Refining a minibinder against a Ruminococcus leucine-rich repeat protein

Target, a leucine-rich repeat domain-containing protein from Ruminococcus sp. (possibly one domain of it): MDYLIENGVLIKVIDPEPSVIIPDSVRIIGSVAFLGCENITDVVIPKSVISIEKFAFAGCNKIEKITIPDSVKNIDFYAFAGCKNLCEVKILAKEVKINTYAFVDNTRLKHITIQSSISKG

Starting binder, 93 residues: MKKKDIKKLAEVLDSFVEINERAIKRAKRKDKDVAKITFSVLSAIYEYMDKGLPPKEFAKKLLDRYDKTADEFPGFKFTKEEKKEFEEIIKEL

Co-folded model of the target and the binder:
Amino acid sequence: MDYLIENGVLIKVIDPEPSVIIPDSVRIIGSVAFLGCENITDVVIPKSVISIEKFAFAGCNKIEKITIPDSVKNIDFYAFAGCKNLCEVKILAKEVKINTYAFVDNTRLKHITIQSSISKG
Amino acid sequence: MKKKDIKKLAEVLDSFVEINERAIKRAKRKDKDVAKITFSVLSAIYEYMDKGLPPKEFAKKLLDRYDKTADEFPGFKFTKEEKKEFEEIIKEL
């Protein structure tokens, strides 16, 4: 498994393994990075990531759950389109811009959980 | 697929979405209709990637598939100018 990364942009994962930990040098998950990666079951998005671009995870059919770290400010058009088995999206960020169609055509996705930071108390 | 083709495919998809977003905003359509268009677009993308189409042929076929799908959803059609914009990108591939 290799990562094509340029200037902090993950352009494409090559020959992905089922479990992927995106390197912490990545700031932007690029528009075709995981497009159509049907074998990936688990992806860890590091806190270095601030943007998930158009189509980035489109058609990742074996991912069931994903956590969006609190660093992410943008989830773009079609970013998770057609993820047929995606049933849980946990968003840790309070101030993320999510395109209305970022999760379009996800037949098993019933709800998106948004978690806020909880102050002491 | 070669590194240069991956970058060209990313460029094609970025340009496609920019024009598609304009069409969606113009149409002011229900999410259900957008989901139907999306299904057709993704199906085409997977088919053409599986066939290993070069980026130029990929882009031409994607535009054609979208246009035919939009016949059933007229508000989603690309304008003549939008089609030309995408065709200019194709010429540079």
């Amino acid at each position: 498994m290799d990562y094509l990364i340029e200037n902090g942009v993950l352009i494409k994962v090559i020959d992905p393994e089922p479990s992927v930990i995106i390197p912490d040098s990545v700031r932007i998950i690029g528009s075709v990075a995981f497009l159509g990666c049907e074998n990936i079951t688990d992806v860890v998005i590091p806190k270095s990531v601030i943007s998930i671009e158009k189509f980035a995870f489109a058609g990742c059919n074996k991912i069931e759950k994903i956590t969006i770290p609190d660093s992410v400010k943008n989830i773009d058009f079609y970013a998770f389109a057609g993820c047929k088995n995606l049933c849980e999206v946990k968003i840790l960020a309070k101030e993320v811009k999510i395109n209305t169609y970022a999760f379009v055509d996800n037949t098993r996705l019933k709800h998106i959980t948004i978690q806020s930071s909880i102050s002491k108390g | 697929m070669k590194k240069k083709d991956i970058k060209k495919l990313a460029e094609v998809l970025d340009s496609f979405v920019e024009i598609n977003e304009r069409a969606i905003k113009r149409a002011k359509r229900k999410d259900k209709d957008v989901a139907k268009i999306t299904f057709s677009v993704l199906s085409a993308i997977y088919e053409y990637m599986d066939k290993g189409l070069p980026p130029k042929e990929f882009a031409k076929k994607l535009l054609d598939r979208y246009d035919k799908t939009a016949d059933e959803f007229p508000g989603f059609k690309f304008t003549k100018e939008e089609k030309k914009e995408f065709e200019e990108i194709i010429k540079e591939l």

The target's site combines strand residues, including L4, E6 and K12, with loops bearing hydrophobic V32, L35, F55, F77, Y78 and Y101 and acidic E38 and D105. The binder meets it with helices 1 and 2. All structures and binding outcomes here are computational estimates, and none has been measured. Each variant is made from, and compared with, the best design so far, called the parent sequence.

Q: What does V17W do in helix 1, where the binder's valine rests against target K54, F55 and F77?

A: The variant scores below the parent sequence and cannot be placed confidently on the target. Tryptophan may be too bulky for this spot.

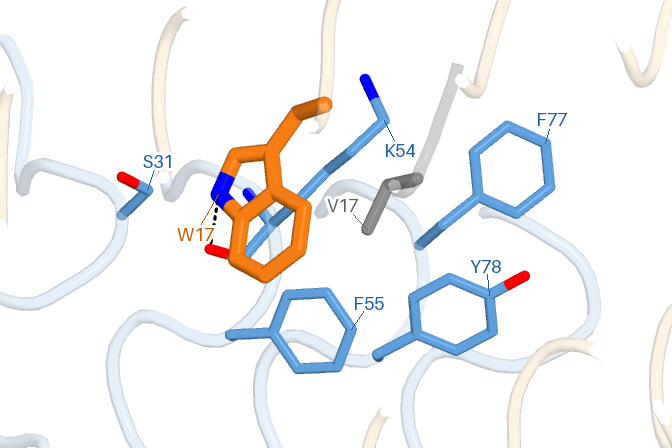
V17W near target K54, F55 and F77, with the old side chain gray, the new one orange and target residues blue. Dashes in these pictures mark polar contacts in a single prediction; the description keeps to bonds found in a majority of the models.

Q: In helix 2, binder F39 lies against target D105. How does F39R fare?

A: The modelled interface improves, and R39 is carried forward. Arginine keeps the packing and adds a salt bridge to D105, probably suiting that carboxylate better than a nonpolar ring does. Elsewhere, binder K3 loses its salt bridge to target E6.

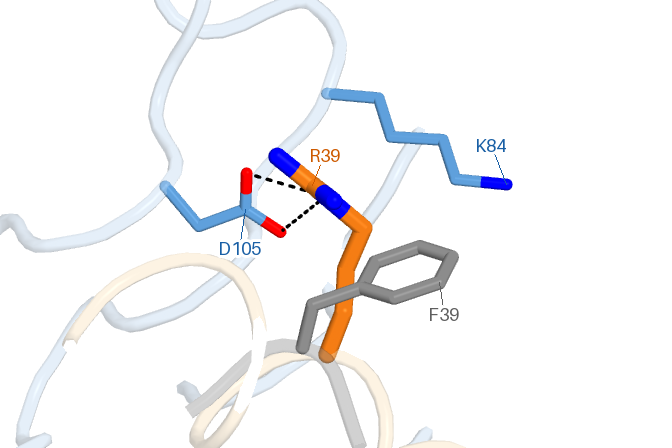
F39R with target K84 and D105.

Q: Binder A10 touches target V32. What follows from A10V?

A: Predicted binding is essentially unchanged, so alanine stays. Valine meets the same V32, while small packing gains and losses along helix 1 may cancel out.

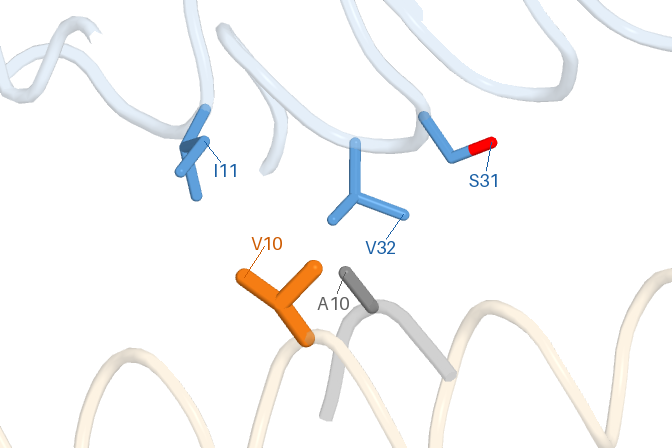
A10V with target I11, S31 and V32.

Q: What about V17W/I24L/R39N? Binder V17 contacts target K54, F55 and F77, binder I24 contacts target F77 and Y101, and binder R39 pairs with target D105.

A: The modelled interaction gets weaker. W17 misses F77, L24 shifts to target Y78, and N39 offers D105 a hydrogen bond in place of the salt bridge. Any of these could contribute, though V17W is also unfavorable alone.

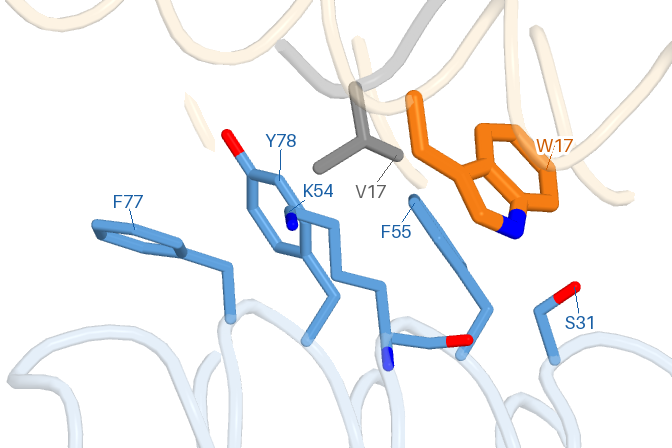
V17W with target K54, F55, F77 and Y78.

Q: Binder K3 and A10 sit against target L4 and V32, respectively. What is the effect of K3L/A10L?

A: This variant scores far below the parent sequence, with no reliable bound arrangement. Leucine might crowd a space that accepts alanine or valine at position 10, but the replacements cannot be judged separately.

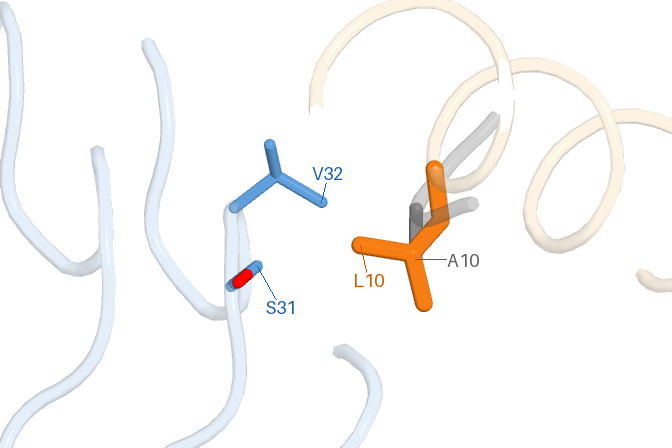
A10L with target S31 and V32.

Q: Binder Y46 covers target L35, G36 and G59 and hydrogen bonds to the backbone of A58 and G59. What happens with Y46P?

A: The replacement is predicted to diminish binding. Proline only grazes target G36 and E38. It cannot donate a hydrogen bond and tends to distort helices, either of which could explain the decline.

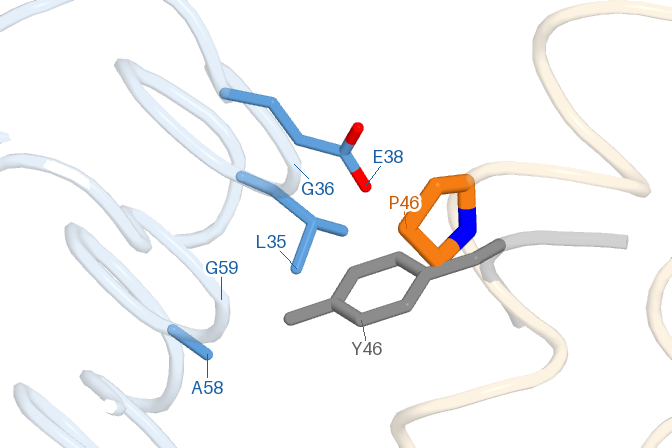
Y46P with target L35, G36, E38, A58 and G59.

Q: And T38A, where the binder's threonine hydrogen bonds to target Y78 and packs against Y78 and V104?

A: It scores above the parent sequence and is kept. Alanine retains both packing partners without the hydrogen bond, so that bond appears dispensable. A small, helix-favoring residue may sit more comfortably beside the ring.

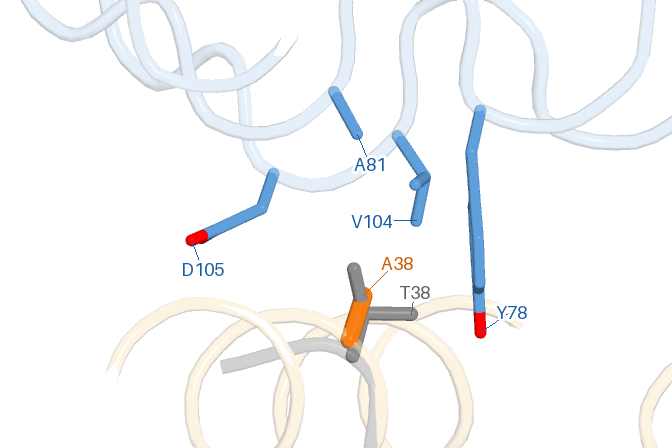
T38A with target Y78, A81, V104 and D105.

Q: Binder L42 nestles against target F55 and A81. Does L42I make a difference?

A: The modelled interaction gets stronger, and I42 joins the parent sequence. Isoleucine keeps both partners and also reaches target A58, suggesting that its branching fits this hydrophobic patch better. Binder L13 and N20 also gain packing against target V32 and Y78, respectively.

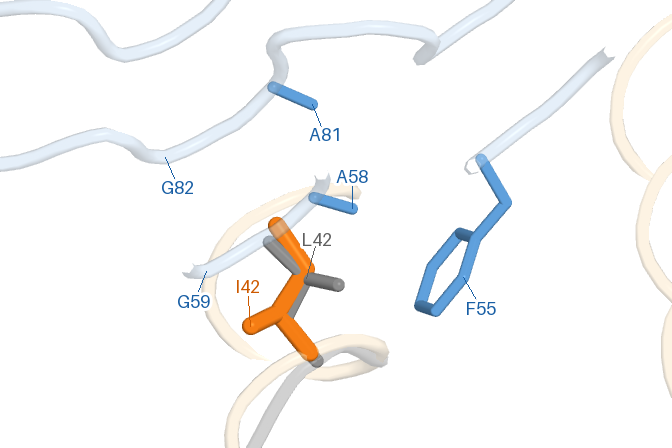
L42I with target F55, A58 and A81.

Q: How does I6T/D14N/A38R turn out, given that binder I6 touches target K12, binder D14 hydrogen bonds to target S31, and binder A38 touches target Y78?

A: The modelled interface deteriorates sharply, and the binder's placement becomes uncertain. A long arginine where alanine fits is a plausible cause, but the other replacements may matter too.

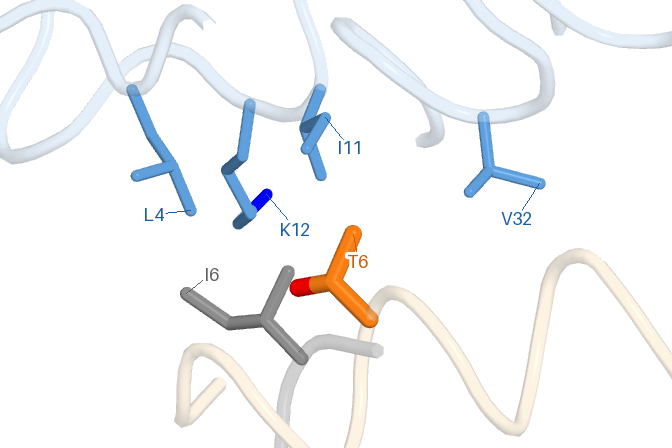
I6T with target L4, I11, K12 and V32.

Q: Binder N20 hydrogen bonds to target Y78, binder R39 pairs with target D105, and binder M49 touches target L35. What comes of N20R/R39E/M49N?

A: Predicted binding falls steeply. R20 and N49 keep their partners, but E39 puts a negative charge beside D105. Repulsion is a likely contributor, as is setting a polar asparagine against L35, though neither is isolated here.

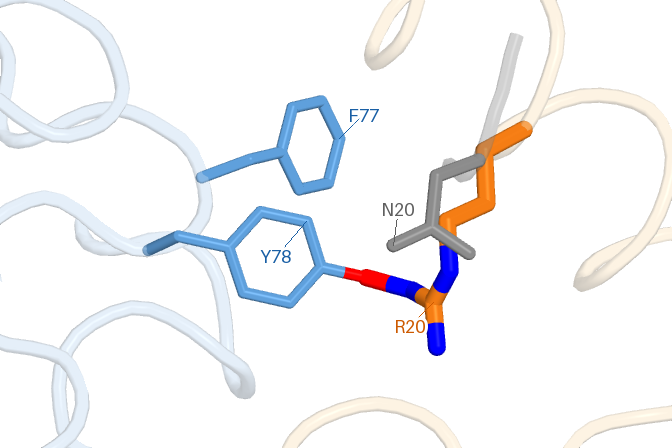
N20R with target F77 and Y78.

Q: What does R39M alone do, replacing the binder's salt-bridge partner for target D105?

A: It is predicted to diminish binding greatly. Methionine still lies against D105 but has no charge to pair with it, and binder I42 loses contact with target F55. Together with F39R, this suggests that positive charge matters more here than packing alone.

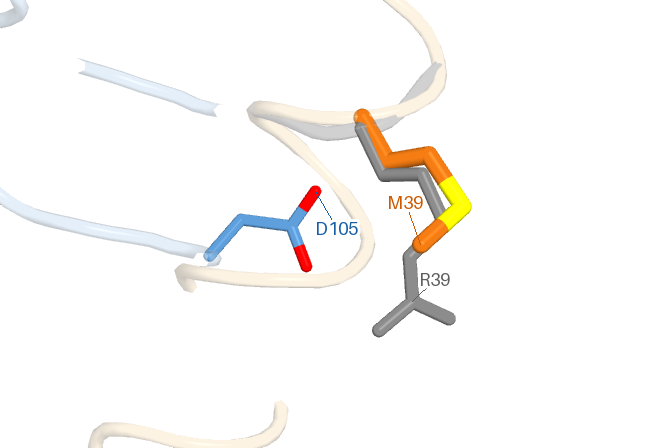
R39M with target D105.

Q: Binder I37 only brushes target Y78. What is the result of I37Y?

A: The variant scores far below the parent sequence. Tyrosine finds no stable target partner, while binder N20 loses its hydrogen bond and packing with Y78, and binder L13 leaves target F55. The ring may act indirectly by displacing neighboring binder residues.

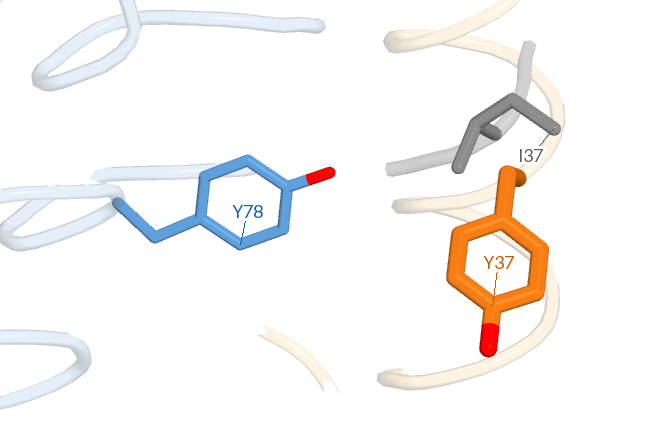
I37Y with target Y78.

Q: By now binder K3 has no lasting target contact, while binder I45 packs against target L35 and F55. How does K3E/I45V compare?

A: The pair is predicted to boost binding, and both are retained. V45 keeps the same partners with less bulk. E3 touches target L4 but also lies near the like-charged target E6. These contacts do not clearly explain the gain.

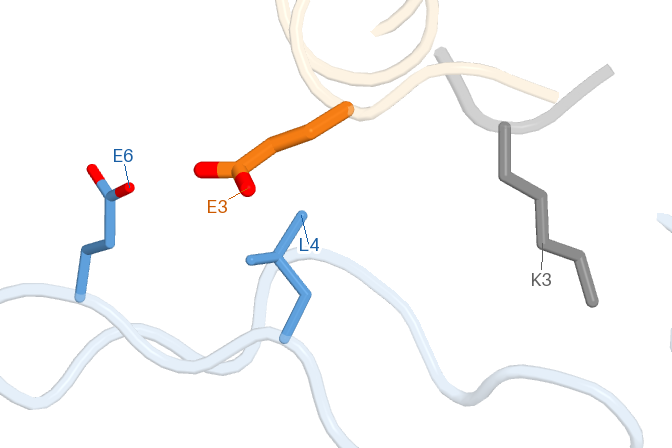
K3E with target L4 and E6, the old binder laid onto the new pose.

Q: What happens with D14E/A35S/Y46Q? Binder D14 hydrogen bonds to target S31, binder A35 touches target D105, and binder Y46 spans target L35, G36, E38 and G59 while bonding to the A58 backbone.

A: The modelled interface improves, and all three enter the parent sequence. E14 keeps the S31 bond and adds packing, S35 hydrogen bonds to D105, and Q46 hydrogen bonds to target E38 and the G59 backbone. Binder V41 also meets target F55. Better polar pairing may explain the gain, but no single replacement can take the credit.

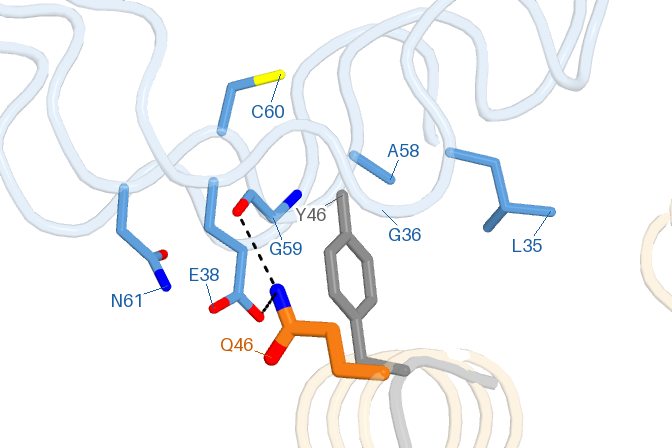
Y46Q with target L35, E38, A58 and G59.

Q: How does I37F fare, with the binder's isoleucine still only skimming target Y78?

A: The modelled interaction gets weaker. Phenylalanine hardly reaches Y78 either, while binder V17 and N20 lose their packing against it and binder V41 leaves target F55. As with tyrosine, an aromatic ring here seems to unsettle nearby contacts.

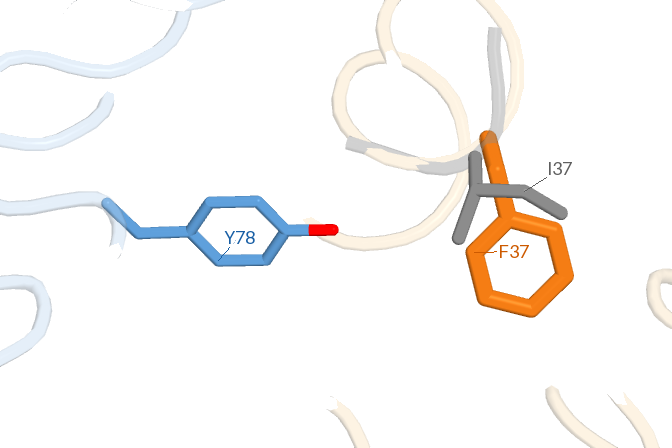
I37F with target Y78.

Q: Binder L13 lies against target V32 and F55, whereas binder S43 has no consistent target partner. What does L13A/S43T do?

A: The modelled interface deteriorates markedly. A13 loses F55 and scarcely reaches V32, and T43 remains without a partner. Binder A10 also leaves V32. Lost hydrophobic packing is the likelier cause, although S43T is not tested alone.

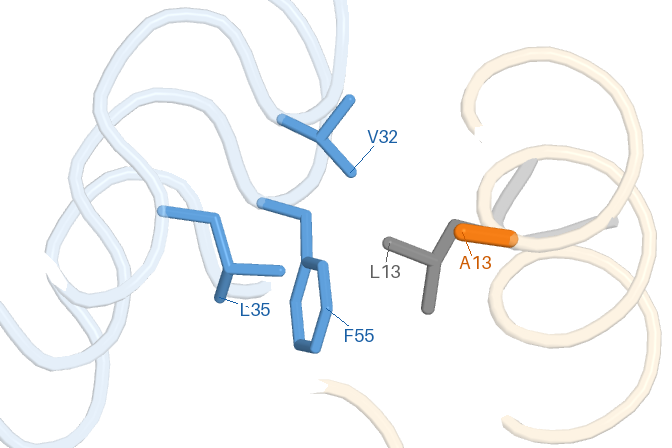
L13A with target V32, L35 and F55.

The best design overall carries K3E/D14E/A35S/T38A/F39R/L42I/I45V/Y46Q. It scores far above the starting binder, and its interface is predicted with confidence.

Final binder: MKEKDIKKLAEVLESFVEINERAIKRAKRKDKDVSKIARSVISAVQEYMDKGLPPKEFAKKLLDRYDKTADEFPGFKFTKEEKKEFEEIIKEL

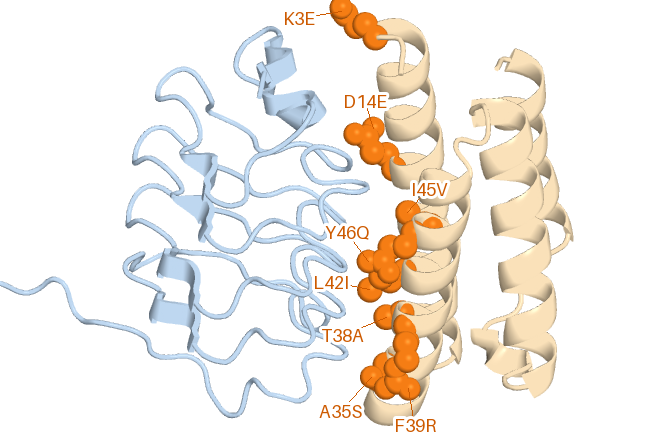
The final complex, with the target pale blue, the binder pale orange and side chains that differ from the start as orange spheres.

Q: What does this target want from a binder?

A: The predictions favor a hydrophobic center of moderately sized side chains. Binder L13, V17, V41, I42 and V45 gather around target F55, with isoleucine preferred over leucine at 42. Alanine is preferred over threonine at binder position 38, beside target Y78, and alanine or valine serves at position 10. Binder I24 and V34 extend the packing to target Y101, and binder M49 covers target L35.

Around this center, the clearest predicted preference is for arginine at binder position 39, facing target D105. The best model also has hydrogen bonds from binder E14 to target S31, N20 to Y78, S35 to D105 and Q46 to E38, though their separate contributions are unknown.

The predictions disfavor tryptophan at binder position 17, aromatic rings at 37, proline at 46 and loss of the positive charge at 39. Shrinking L13, or placing leucine at 10 or arginine at 38, also looks risky, but that evidence comes only from combined replacements.